Mutating a nanobody against a Massilia DUF4936 family protein

Target, a DUF4936 family protein from Massilia: MFDLYVYYKVRDENADALEMYLRIMQAEVGAATGVYGEIRHRPESKDGLRTWMEIYPGAGEGFEAALKAAVQEAGILPLIEDARHAEVFVEPEPCA

Starting nanobody, numbered sequentially along the chain: QVQLVESGGGLAKPGGSLRLSCVATGTISPIKSMGWYRQAPGKDRELVAEIKFNQPPKYADSVKGRFTISRDDAKNAVYLQMSDLKSEDTAVYYCNIRTYTLTGRTVDRDSYWGQGTRVTVSS

A model of the two together, with the target as the first chain:
Amino acid sequence: MFDLYVYYKVRDENADALEMYLRIMQAEVGAATGVYGEIRHRPESKDGLRTWMEIYPGAGEGFEAALKAAVQEAGILPLIEDARHAEVFVEPEPCA
Amino acid sequence: QVQLVESGGGLAKPGGSLRLSCVATGTISPIKSMGWYRQAPGKDRELVAEIKFNQPPKYADSVKGRFTISRDDAKNAVYLQMSDLKSEDTAVYYCNIRTYTLTGRTVDRDSYWGQGTRVTVSS
């Protein structure tokens, strides 16, 4: 079990369309996997670009493959400026 | 509500061309796909061409290389350019638009159909 963070840049003119289709995609992935994502972005835009963050808490085995397929089906890749950057986080190990 | 206005059908000779148009009005929900189906006399309605948001078009095998689907998202319109028409293409052509509606975490899907436009290909 891990938390998945995905970030990328979005042009301001694509923000409304991206949010609409991204929220639909996250709802469908949530229904299929039980992992419901959240969306955040930085409060500032620089040169018409803003950093967006998708947050998927409590992801399990196979979630990254499921998300990759859902992203392609949703058609959102042309709405982002660069590649999706993914980072995995886990809870620190307790003292066993 | 979504209303679809189809146009462009009619009579053509074999080898001829027609361009079908479909314009959606009242659409406020995200569009999943736009497409064309056809129903020949005595046959079931079949998919001709479909184009999903930001994805390449999909065609029935019988029309590949002869028909081209395109969409104009600014106008909420979908078009079917039909070339090298054959008698087997004679049918009523229906525009189809599928939409999403997101309520909280629930995604509902709706499908809207035009009233149909007749295409007749005969010598």

All structures and outcomes here are computed rather than measured, so real binding may differ.

What does V107R/R109H, in the binder's CDR3, do to the starting design?

Result: The variant scores far below the start, which remains the running best. V107 originally rests against target I24 and E28, and R109 forms a salt bridge with that glutamate. The variant cannot be placed reliably on the target, perhaps because the mostly uncharged histidine gives up the bridge while arginine crowds position 107.

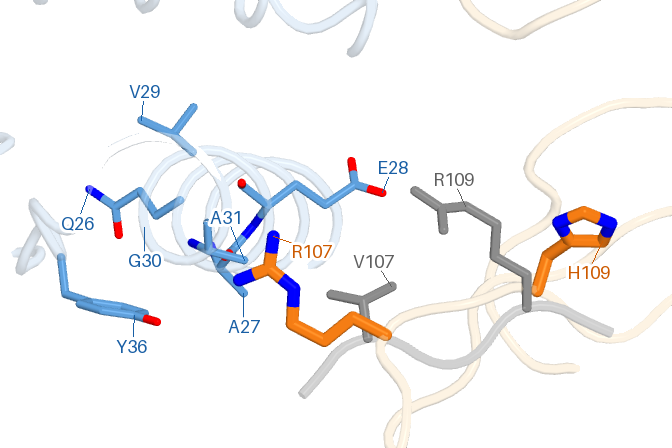
V107R/R109H laid onto the earlier pose near target A27 and E28, with old side chains gray, new ones orange and target residues blue. Only one of the repeated predictions is pictured each time, with dashes for its possible hydrogen bonds; a bond that most other predictions lack is treated as absent in the text.

How does Y100F/L102K, also in CDR3, fare?

Result: It is predicted to be strongly deleterious. In the running best, Y100 and L102 both touch target I24, and L102 also meets target R23. No dependable complex emerges after mutation. Lysine may be repelled by that arginine, though the lost tyrosine hydroxyl could also matter.

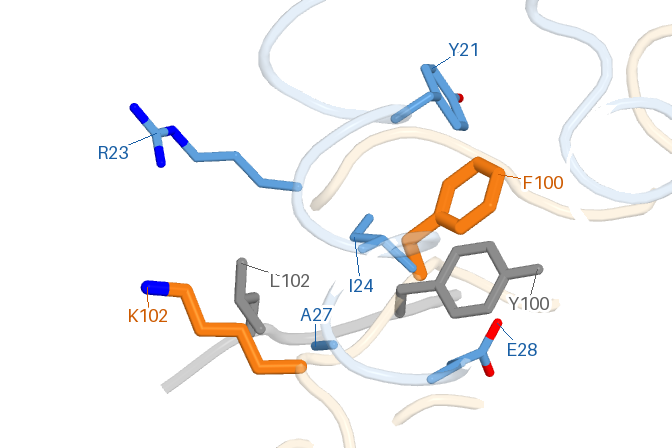
Y100F/L102K laid onto the earlier pose near target Y21, R23 and I24.

What happens with V107Y alone?

Result: This mutation is expected to hurt badly. Valine's contacts with target I24 and E28 give way to an uncertain binding mode, suggesting that an aromatic ring is too large for this spot against the helix.

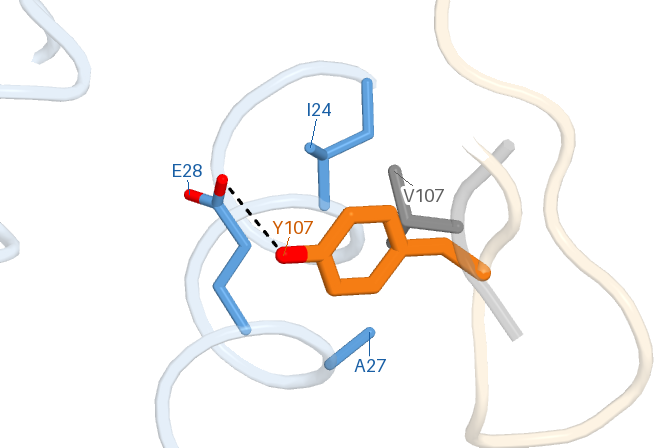
V107Y beside target I24, A27 and E28.

What is the effect of Q55Y in CDR2?

Result: It scores far below the running best. Q55 hydrogen bonds to the backbone of target E73, a job suited to a flexible polar side chain. The tyrosine variant's placement is too uncertain to show what replaces that bond.

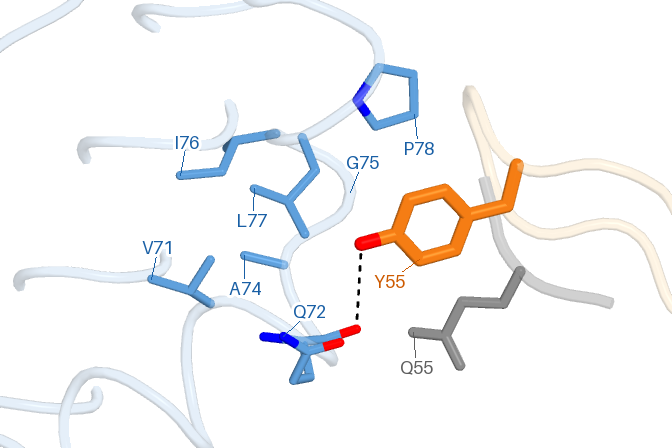
Q55Y near target Q72, A74 and G75.

Does L102F help or hurt?

Result: It is expected to hurt a great deal. Leucine fits against target R23 and I24, whereas phenylalanine yields no trustworthy arrangement. Both are hydrophobic, so size or shape probably matters here.

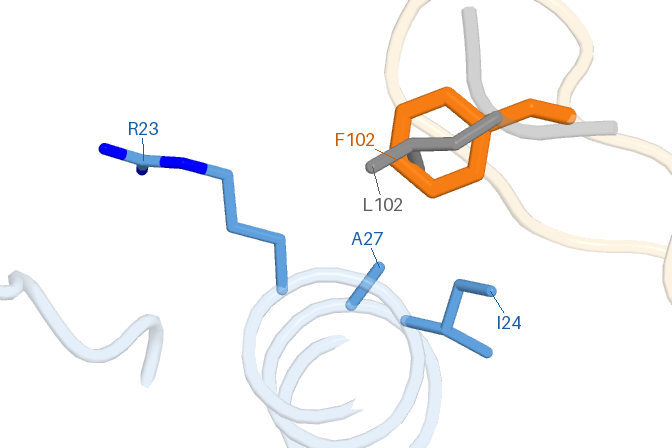
L102F beside target R23, I24 and A27.

What about the pair L102F/V107F?

Result: The pair is predicted to be highly deleterious. Two aliphatic side chains that share target I24 become rings, and the binder has no well-defined position. Crowding would fit both this outcome and the single aromatic mutations at these sites.

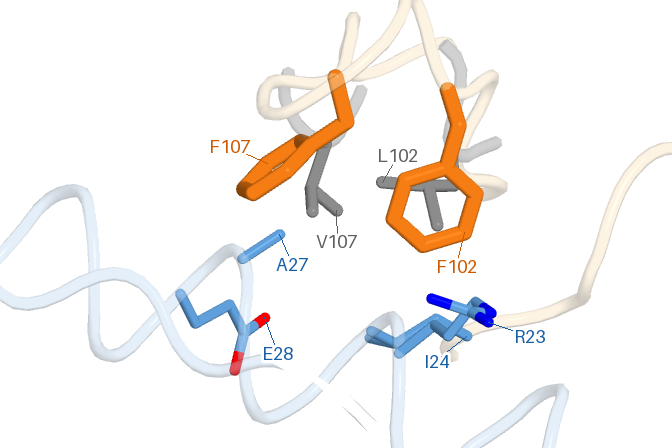
L102F/V107F with target R23, I24 and E28.

How does F53Y/R98K, spanning CDR2 and CDR3, compare?

Result: It scores above the start and becomes the running best, carrying both mutations forward. Y53 lies against target Y21, G75 and L79 just as F53 does, keeping the ring while adding a hydroxyl. Neither arginine nor lysine at binder position 98 touches the target consistently. The contacts do not explain the gain or show which mutation supplies it.

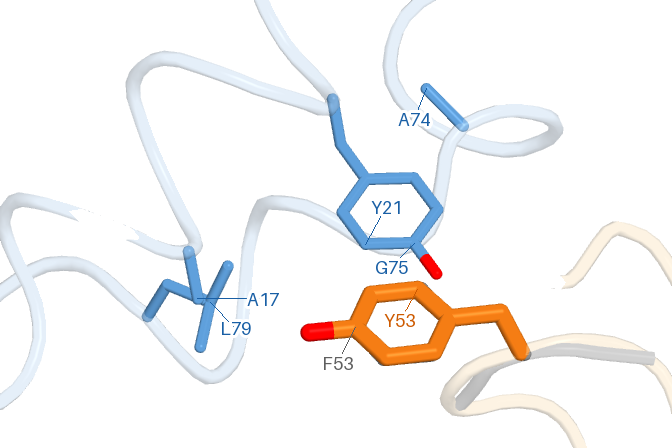
F53Y among target Y21, G75 and L79.

What follows from I31S/Y53W, in CDR1 and CDR2?

Result: This variant falls far below the running best. Beforehand, the backbone of I31 hydrogen bonds to target Y21, which binder Y53 also touches; afterward, no contacts can be read with confidence. Tryptophan may be too bulky, or serine may deprive CDR1 of hydrophobic support.

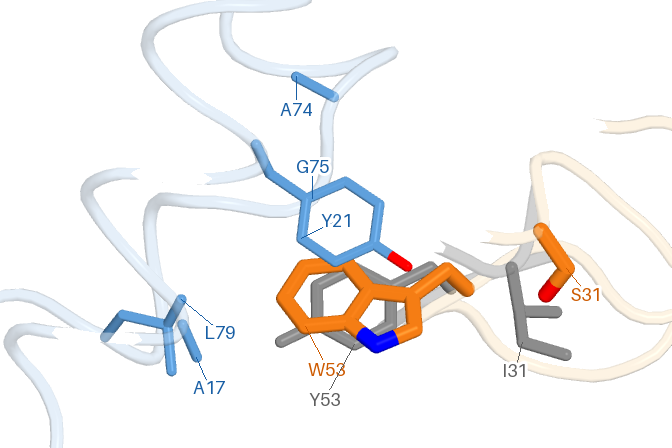
I31S/Y53W near target Y21, G75 and L79.

What does S29G in CDR1 do?

Result: It is predicted to be beneficial and joins the running best. Neither serine nor glycine makes a lasting target contact here, so the interface offers no direct explanation. Glycine's backbone freedom might help the loop position binder P30 and I31.

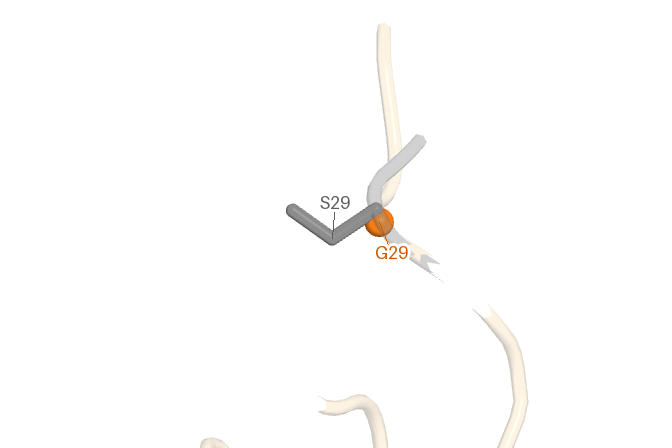
S29G, with no target residue close enough to be drawn.

How does the design respond to L102E/R109E?

Result: The mutations are expected to hurt severely. The running best has L102 against target R23 and I24, and R109 paired with target E28, but the variant finds no convincing fit. E109 plausibly repels the target glutamate, while E102 puts a charge beside a hydrophobic side chain.

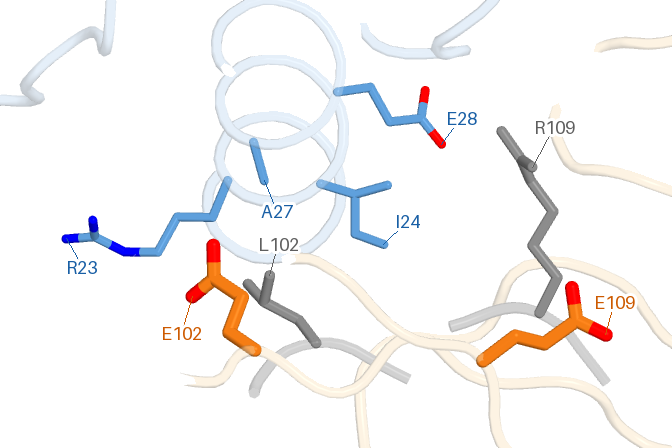
L102E/R109E with target R23, I24 and E28.

Where does Y53F/L102T land?

Result: It scores far below the running best. F53 keeps the tyrosine's contacts with target Y21, G75 and L79. The shorter, more polar T102, however, loses target R23 and only grazes I24. Lost packing is a likely cause, although undoing F53Y may contribute.

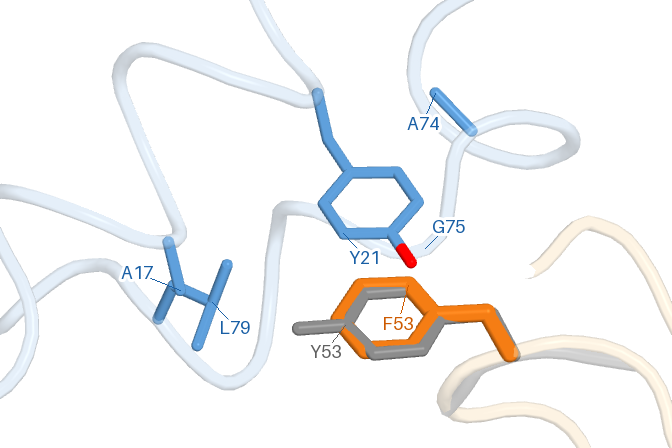
Y53F among target Y21, G75 and L79.

What does Q55Y do now that F53Y, R98K and S29G are present?

Result: Again it is predicted to be strongly deleterious. Q55 here hydrogen bonds to the backbone of target Q72 and E73. Y55 bonds to the same partners and also leans on target E73 and G75. These contacts leave the loss unexplained, and show that touching more of the target need not improve a design.

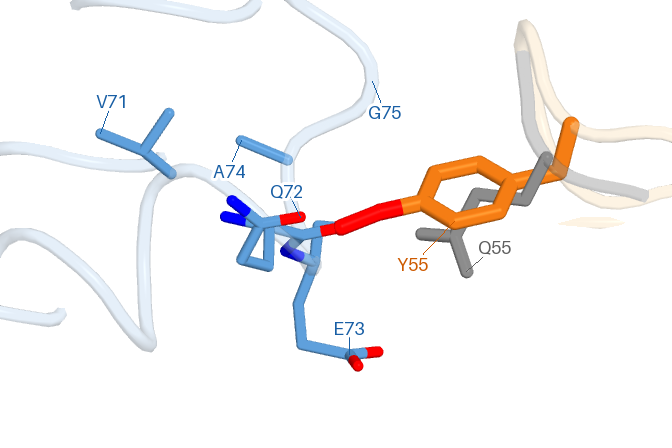
Q55Y beside target Q72, E73 and G75.

What comes of K32R/V107A, in CDR1 and CDR3?

Result: The pair is expected to help, and both mutations enter the running best. Binder position 32 has no persistent target contact before or after. A107 still meets target I24 but, unlike valine, no longer touches E28. A smaller side chain may sit more easily against the helix, consistent with the losses in variants carrying large residues here, but its effect cannot be separated from that of K32R.

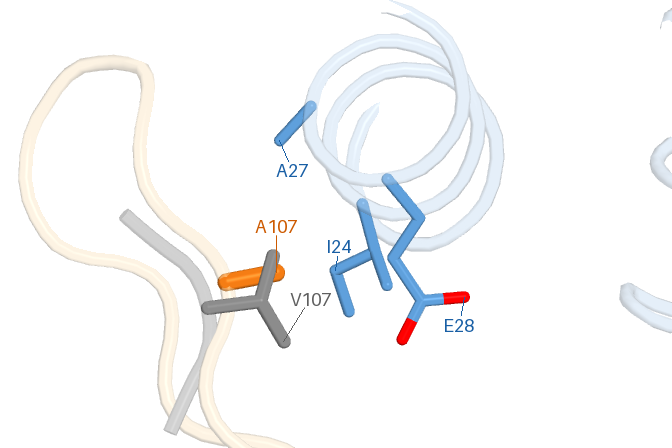
V107A beside target I24, A27 and E28.

How does R109Y fare?

Result: It scores far below the running best. The salt bridge from R109 to target E28 becomes a hydrogen bond from tyrosine. Since the partner is unchanged, the loss suggests that positive charge matters here and a neutral donor is a poor substitute.

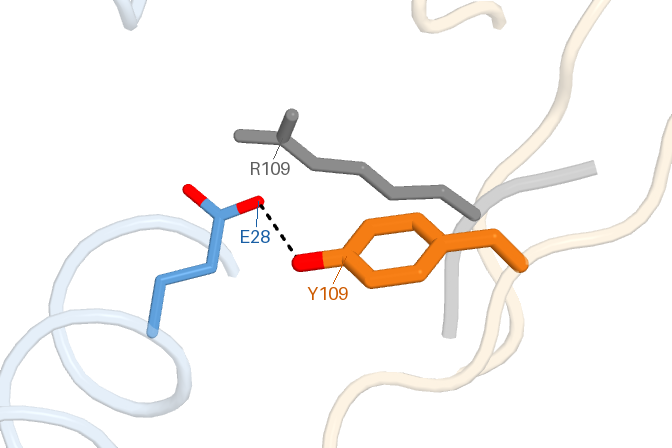
R109Y next to target E28.

What is the effect of I31L/Y53N?

Result: A large deleterious effect is predicted. L31 preserves the backbone hydrogen bond to target Y21. N53 trades the ring's packing against target Y21 and G75 for a hydrogen bond to Y21, and binder Q55 loses its bond to the backbone of target E73. The ring may help seat CDR2 as a whole, though I31L could share the blame.

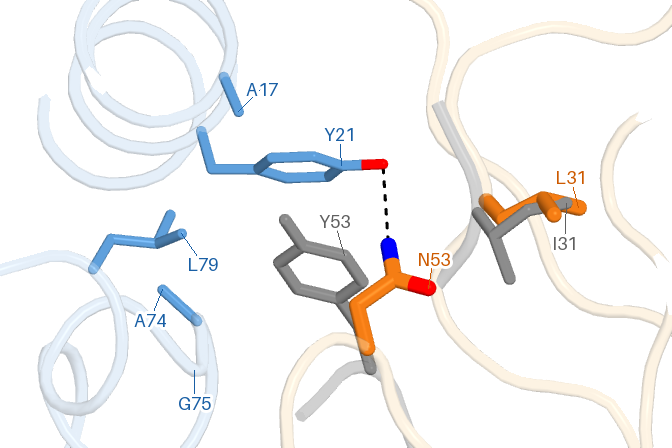
I31L/Y53N near target Y21, G75 and L79.

Does K52T/R109K, in CDR2 and CDR3, help or hurt?

Result: It is expected to hurt greatly. K52 and R109 form salt bridges with target E73 and E28 respectively, and with both mutated the binder's placement is unresolved. Threonine cannot supply the first bridge, and lysine, though positive, may lack arginine's reach and geometry for the second. Either could account for the loss.

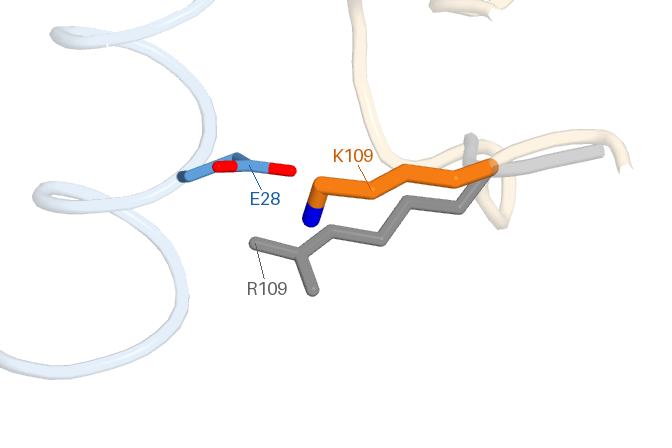
R109K laid onto the earlier pose next to target E28.

The best design overall carries S29G/K32R/F53Y/R98K/V107A, scores far above the start and has a confidently predicted interface.

Its sequence is: QVQLVESGGGLAKPGGSLRLSCVATGTIGPIRSMGWYRQAPGKDRELVAEIKYNQPPKYADSVKGRFTISRDDAKNAVYLQMSDLKSEDTAVYYCNIKTYTLTGRTADRDSYWGQGTRVTVSS

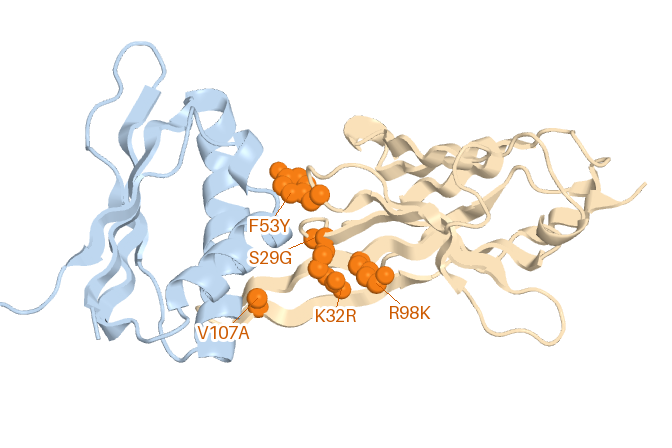
The whole final complex, with the target pale blue, the binder pale orange and side chains that differ from the start as orange spheres.

The predictions favor a binder that covers target Y21 and I24 with well-fitted nonpolar surface and offers positive charges to target E28 and E73. Binder P30, Y100, L102 and A107 gather around target I24, while the backbone of binder I31 bonds to target Y21 and binder R105 rests on target Y36. Leucine is preferred at 102, and a small side chain appears to suit 107. Arginine at 109 and lysine at 52 supply the salt bridges, with more direct evidence for the arginine. In CDR2, the favored design has a tyrosine ring at 53 against target Y21 and G75, and amide residues at 54 and 55 bonding to the target backbone at G75, Q72 and E73. Binder positions 30, 54 and 105 are untested, and G29, R32 and K98 are retained without a clear role in contact.

The predictions argue against aromatic residues at binder positions 55, 102 and 107, and against removing the charge at 109. Less directly, since the evidence comes from paired mutations, they also disfavor charged or short polar residues at 102, arginine at 107, and tryptophan or asparagine at 53.